# Minibinder swaps against a bacterial P-II nitrogen regulator

The target was a bacterial nitrogen regulator of the P-II family. Its site was a largely acidic surface formed by two helices and an adjoining loop.

Target sequence: MFQINAVLNPSVIDDVVQGLHDEKIHGITITNVVGKGCFNKENKLIEKVLIVIVVADTIHKEKAMEAIRANAQDIEHGTGKMWVTPVLEVERIRTGEKDLDALSFTTKKEVLHSEKVEVFSSIDTPSS

Starting 76-residue minibinder: SRDDDERILAGAEEARRLARPGGERDRRRVEYFEELVREYLRRVDSGEDPEQARERALLAMRIILAVLERRVARLQ

In silico complex, binder last:
């Protein structure tokens, strides 16, 4: 399990969130922060956005990181940073579900207005 | 696979086409993707585990084209 952290300019956040959503990366925490770059000689705090995402595996990590990279391209050099940390335990507070169970939402597809999917035993669908 | 290689190269042409009406940020998105394609091709030529570079290039291609398509629609 991995935690992805990205400090980005506010101007790219909408594109990044949309890109993560398109990759079905859910559970995105977003917070406004201020930062000072190590090469900032003006000693000036700059408004940034921190994105935090916890993902189950390497596949979701690569999708999330690529969605961030591609959507967070900016006009100015050195305007963002991303890092990954290991996550030892996850718990969904309401249910007590742990780790992978806490990170997965459904074993069935949600029914949309334009789509009807049977997710019960009457469908001969292979598990992945 | 060979089909994936053709898809990646076609994707780079499409990304350049879609980025033409955009600004500096869209140009940088194309440059970013083109760097991934060059790295993939370098690994194929050298025989250095090209599979991971291919998978990353395919993933980036999907995401970059989707971003550029949305931005072109906004310019309309």

Helices 2 and 3 of the binder faced the site. Every structure and outcome here came from prediction, and binding was never measured. Each design was compared with the parent, the best design up to that point.

## Arg28Met

Arg28Met left predicted affinity essentially unchanged. On binder helix 2, Arg28 had hydrogen-bonded to the backbone of target Asp74. Methionine gave up that bond but lay against target Gln73, Asp74 and Ile75, suggesting that the bond was dispensable. The parent stayed.

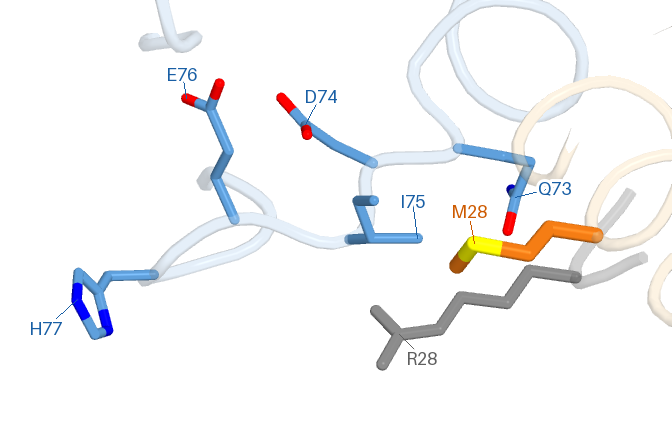
Arg28Met near target Gln73, Asp74 and Ile75, with the old side chain gray, the new one orange and target residues blue. These views use one predicted model apiece and draw its polar contacts as dashes; the text follows the consensus of the predictions, so the two can differ.

## Leu59Pro

Leu59Pro was strongly disfavored by the calculation and was dropped. Leu59 had rested against target Lys63 and Glu66, whereas the variant could not be placed reliably. Proline lacks a backbone NH and probably disrupted binder helix 3.

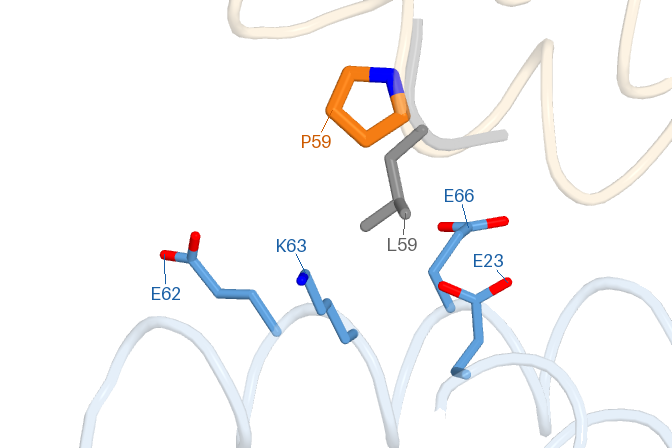
Leu59Pro with target Glu62, Lys63 and Glu66.

## Ile63Arg and Arg70Tyr

Predicted affinity fell sharply with Ile63Arg and Arg70Tyr, and both were discarded. On helix 3, Ile63 had nestled against target Glu23, Glu66 and Ala67, while Arg70 formed a salt bridge with target Asp22. No dependable complex emerged. Crowding at binder position 63 or the lost charge pair could have been responsible.

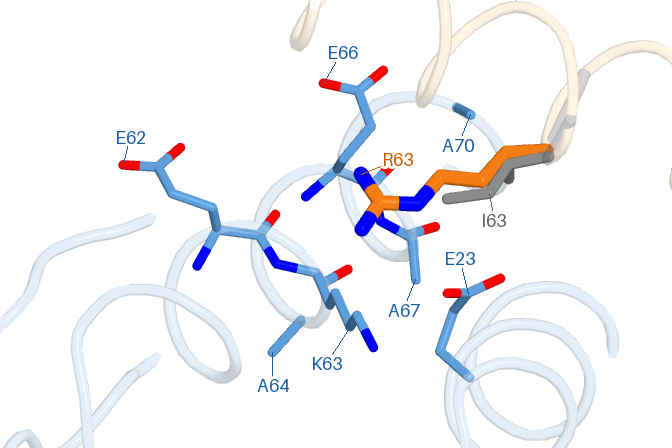
Ile63Arg overlaid on the parent's pose, with target Glu23, Glu66 and Ala67.

## Ile63Ala

Ile63Ala was expected to enhance affinity and became the parent. Alanine only grazed target Glu66, Ala67 and Ala70, but binder Leu59 now reached target Glu62, Val67 met target Asp15, and Arg70 hydrogen-bonded to the Asp15 backbone. In this background, the smaller side chain may have let helix 3 settle differently.

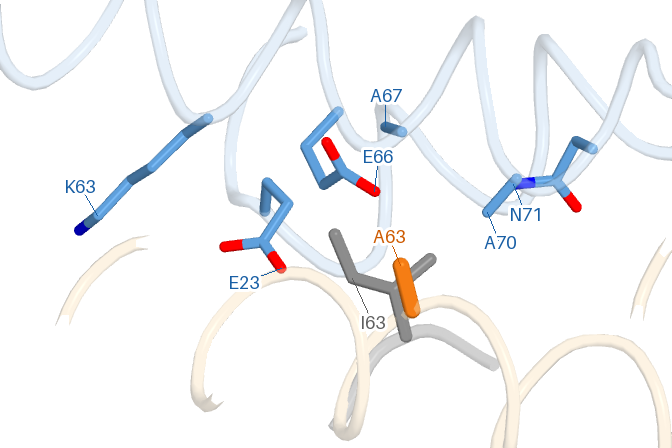
Ile63Ala with target Glu66, Ala67 and Ala70.

## Leu59Arg and Ala66Glu

With Leu59Arg and Ala66Glu, predicted affinity decreased, so neither was kept. Arginine lost leucine's contact with target Lys63, and the binder's new glutamate sat near target Asp22 and Glu23, where repulsion was plausible. Binder Arg56 also lost its salt bridge to target Glu66. Either swap could have contributed.

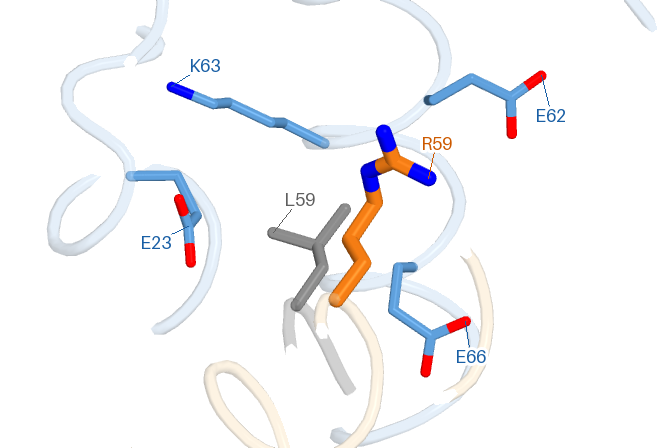
Leu59Arg with target Glu62, Lys63 and Glu66.

## Leu36Tyr

The calculation heavily disfavored Leu36Tyr, which was set aside. Leu36, on helix 2, had only brushed target Glu66, so lost contact hardly explained why the binding mode became uncertain. The larger ring may have crowded the binder's own helices or the interface.

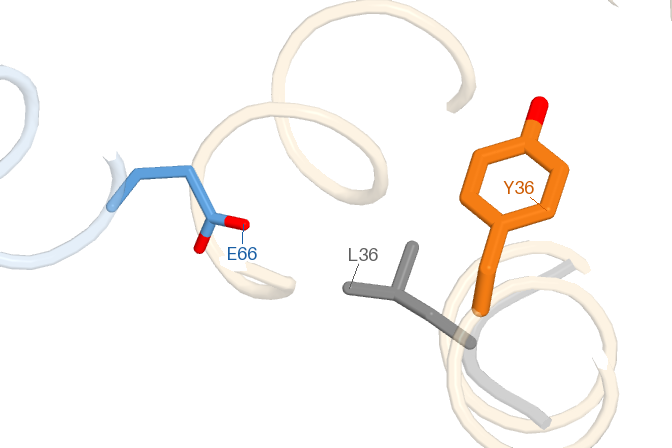
Leu36Tyr overlaid on the parent's pose, beside target Glu66.

## Ala60Lys

Ala60Lys was expected to reduce affinity greatly, and the parent was retained. Ala60, on helix 3, had sat directly against target Glu66. Although lysine offered a complementary charge, no reliable placement was found, perhaps because the space only suited a small side chain.

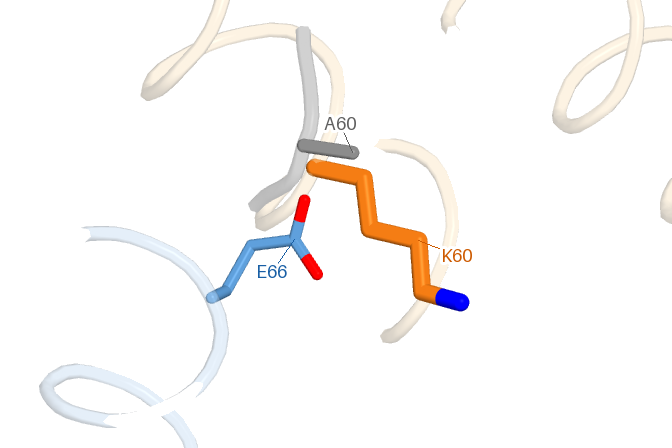
Ala60Lys beside target Glu66.

## Arg29Tyr and Arg70Ile

Arg29Tyr with Arg70Ile brought a large decrease in predicted affinity and was not carried forward. Arg29, on helix 2, had paired with target Asp15 and hydrogen-bonded to the backbone of target Ala70 and Asn71, while Arg70 had paired with target Asp22. Neither replacement could form a salt bridge, a likely reason the complex was left undefined.

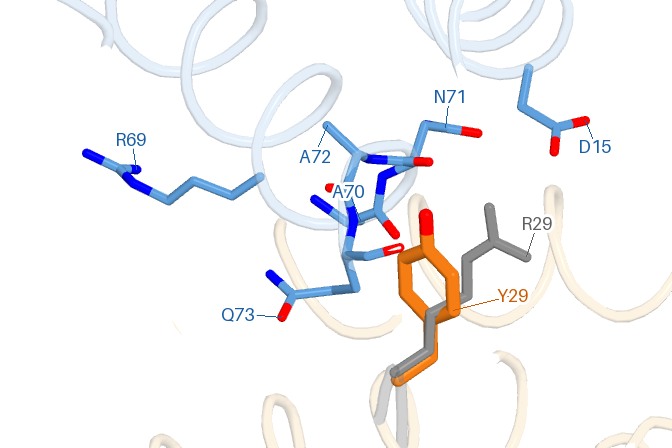
Arg29Tyr overlaid on the parent's pose, with target Asp15, Ala70 and Asn71.

## Leu59Ile

The calculation was about neutral on Leu59Ile, so leucine stayed. Isoleucine covered the same target residues, Glu62, Lys63 and Glu66, although binder Glu55 came near target Glu62 and some packing was lost elsewhere. Either nonpolar isomer seemed to suit the carbon stems of these charged side chains.

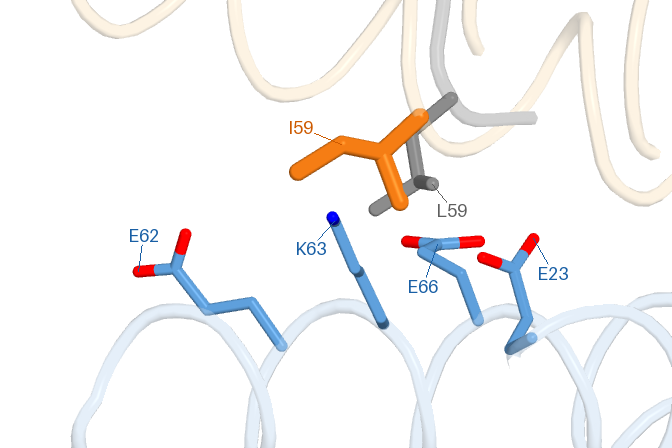
Leu59Ile with target Glu62, Lys63 and Glu66.

## Arg29Leu

Predicted affinity dropped steeply with Arg29Leu, which was rejected. Leucine could supply neither the salt bridge to target Asp15 nor the backbone hydrogen bonds, and the binder's position became uncertain. This single swap showed that Arg29 mattered in its own right.

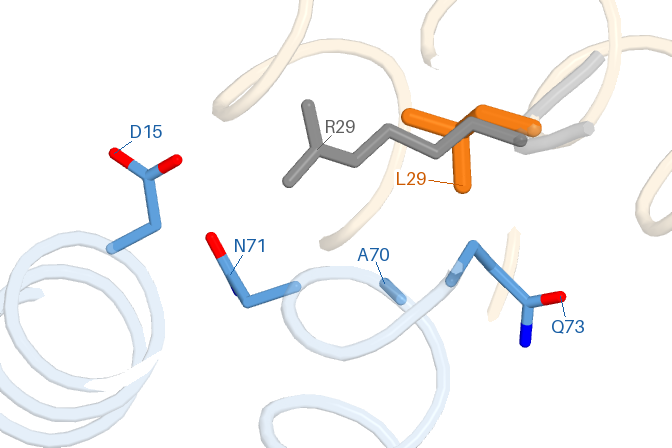
Arg29Leu with target Asp15, Ala70, Asn71 and Gln73.

## Arg28Ala

Arg28Ala made no clear difference to predicted affinity and was not adopted. Alanine touched target Asp74 but lost arginine's backbone hydrogen bond and its contact with target Ile75. As with methionine, the result suggested a tolerant position.

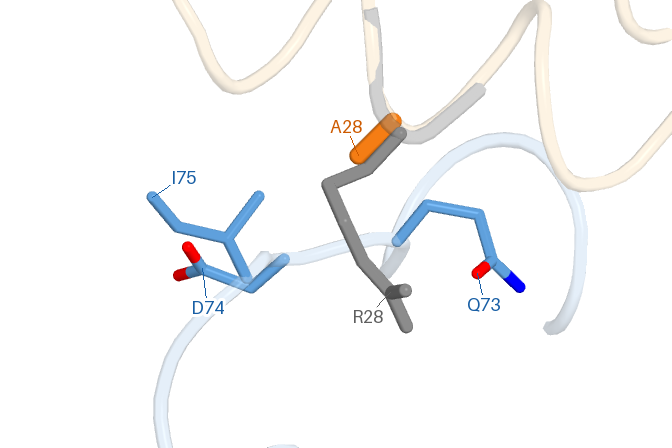
Arg28Ala with target Gln73, Asp74 and Ile75.

## Arg25Leu and Val67Thr

Predicted affinity increased with Arg25Leu and Val67Thr, and both entered the parent. On helix 2, leucine gave up a hydrogen bond to target Ser11 and a salt bridge to target Asp74, but lay against target Val12, Gln73 and Asp74. On helix 3, threonine kept valine's contact with target Asp15, and its hydroxyl allowed a hydrogen bond to target Asn71. Binder Arg29 gained packing against Asp15 and Asn71, though it and Arg70 lost some hydrogen bonding. Neither swap could be credited alone.

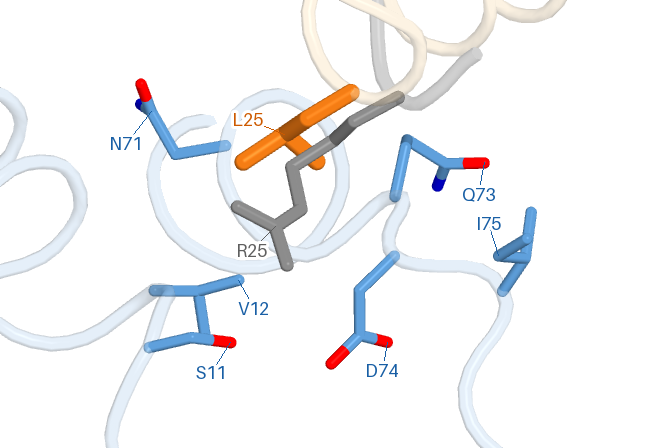
Arg25Leu with target Ser11, Val12, Gln73 and Asp74.

## Arg29Thr and Arg70Ser

The pair Arg29Thr and Arg70Ser was strongly disfavored by the calculation and went no further. No trustworthy arrangement was found. These short, neutral side chains presumably could not replace the arginines' reach and charge at target Asp15 and Asp22.

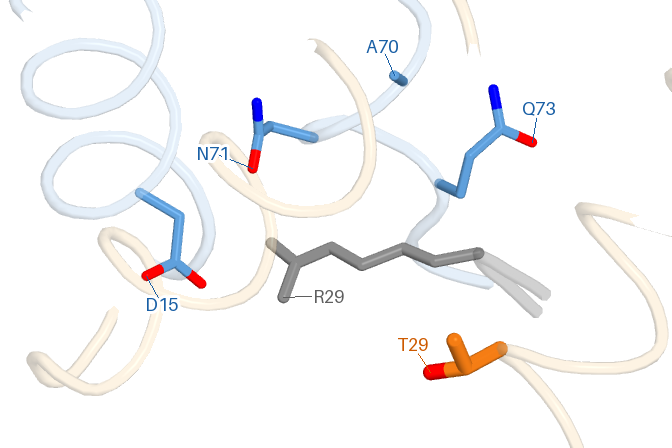
Arg29Thr overlaid on the parent's pose, with target Asp15, Asn71 and Gln73.

## Leu25Val and Ala66Asp

Leu25Val with Ala66Asp was expected to reduce affinity substantially, leaving the parent in place. The shorter valine lost target Val12 and only skimmed target Gln73 and Ile75. Aspartate, like glutamate before it, put negative charge beside target Asp22 and Glu23. Poorer packing and repulsion may both have counted.

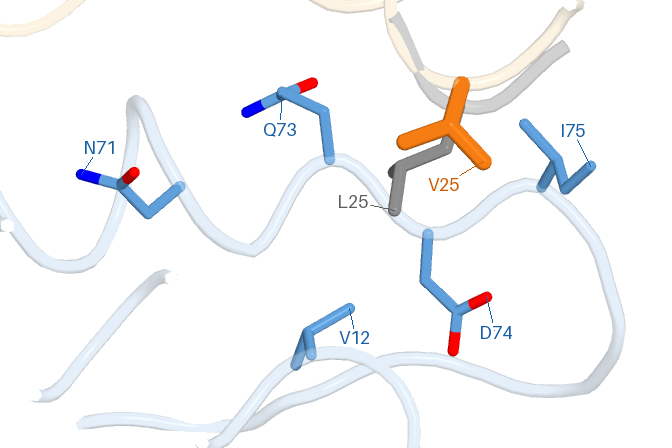
Leu25Val with target Val12, Gln73, Asp74 and Ile75.

## Arg29Lys and Arg62Tyr

A large fall in predicted affinity followed Arg29Lys and Arg62Tyr, and both were dropped. The complex could not be modelled reliably. Lysine kept the charge but lacked the branched guanidinium group suited to bridging target Asp15 and the Asn71 backbone. Tyrosine removed a salt bridge from helix 3 to target Glu23, so lysine's own effect remained unknown.

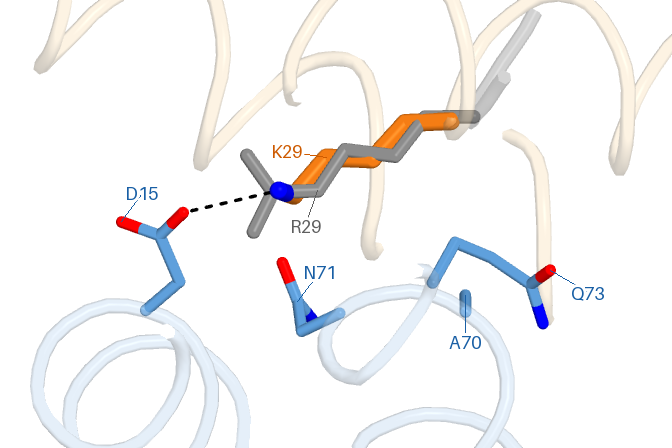
Arg29Lys with target Asp15, Asn71 and Gln73.

## Val37Ala and Ala63Ile

The calculation favored Val37Ala with Ala63Ile, and both were kept. Binder position 37, on helix 2, had no consistent target contact either way. The restored isoleucine fitted against target Glu23, Glu66, Ala67 and Ala70, where alanine had made only glancing contacts. Since removing it had helped earlier, its value may have depended on the intervening swaps, or Val37Ala may have acted indirectly.

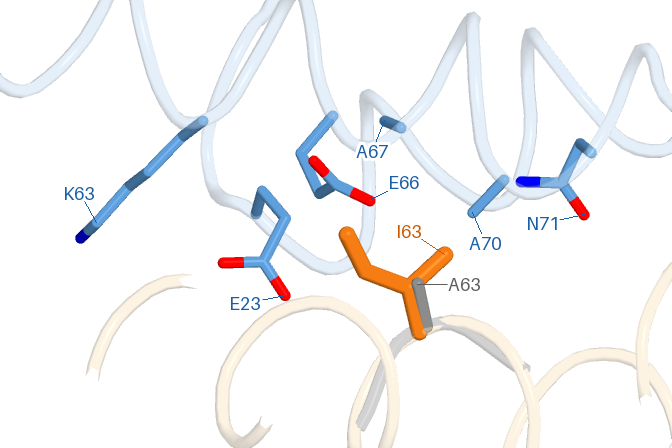
Ala63Ile with target Glu23, Glu66, Ala67 and Ala70, the parent overlaid on the new pose.

## The resulting design

The Val37Ala and Ala63Ile design was the best overall, strongly favored over the start and with a confidently modelled interface. Its net swaps were Arg25Leu, Val37Ala and Val67Thr.

Final sequence: SRDDDERILAGAEEARRLARPGGELDRRRVEYFEELAREYLRRVDSGEDPEQARERALLAMRIILATLERRVARLQ

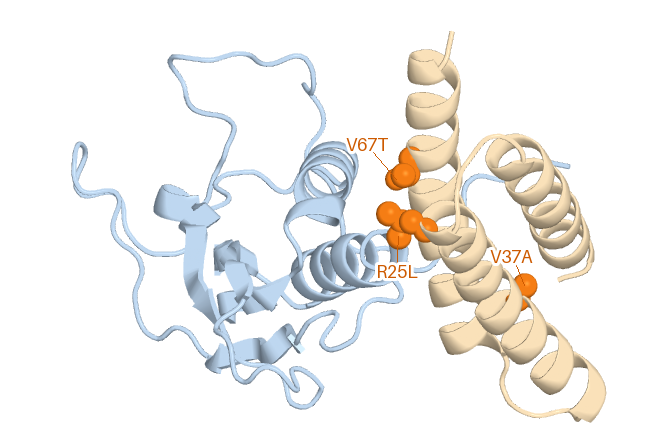
The final complex, with the target pale blue, the binder pale orange and side chains differing from the start as orange spheres.

## What the target wants from a binder

The predictions favored arginines facing the target's acids. The clearest case was binder Arg29, linking target Asp15 to the Asn71 backbone. Binder Arg56, Arg62, Arg70 and Arg71 paired with target Glu66, Glu23, Asp22 and Asp15, respectively, though none was swapped alone. Binder Tyr32, never varied, hydrogen-bonded to target Glu66 and Arg69.

Among these polar contacts, the calculation favored aliphatic side chains on the binder: leucine or isoleucine at 59, alanine at 60, and alanine or isoleucine at 63, depending on background. Leucine at 25, against target Val12, was favored together with threonine at 67, bonded to target Asn71. Binder position 28 was permissive.

The predictions argued against replacing Arg29, putting proline in helix 3, or adding bulk at binder positions 36 and 60. Acids at binder position 66, beside target Asp22 and Glu23, also appeared unfavorable, although they were tried only alongside other swaps.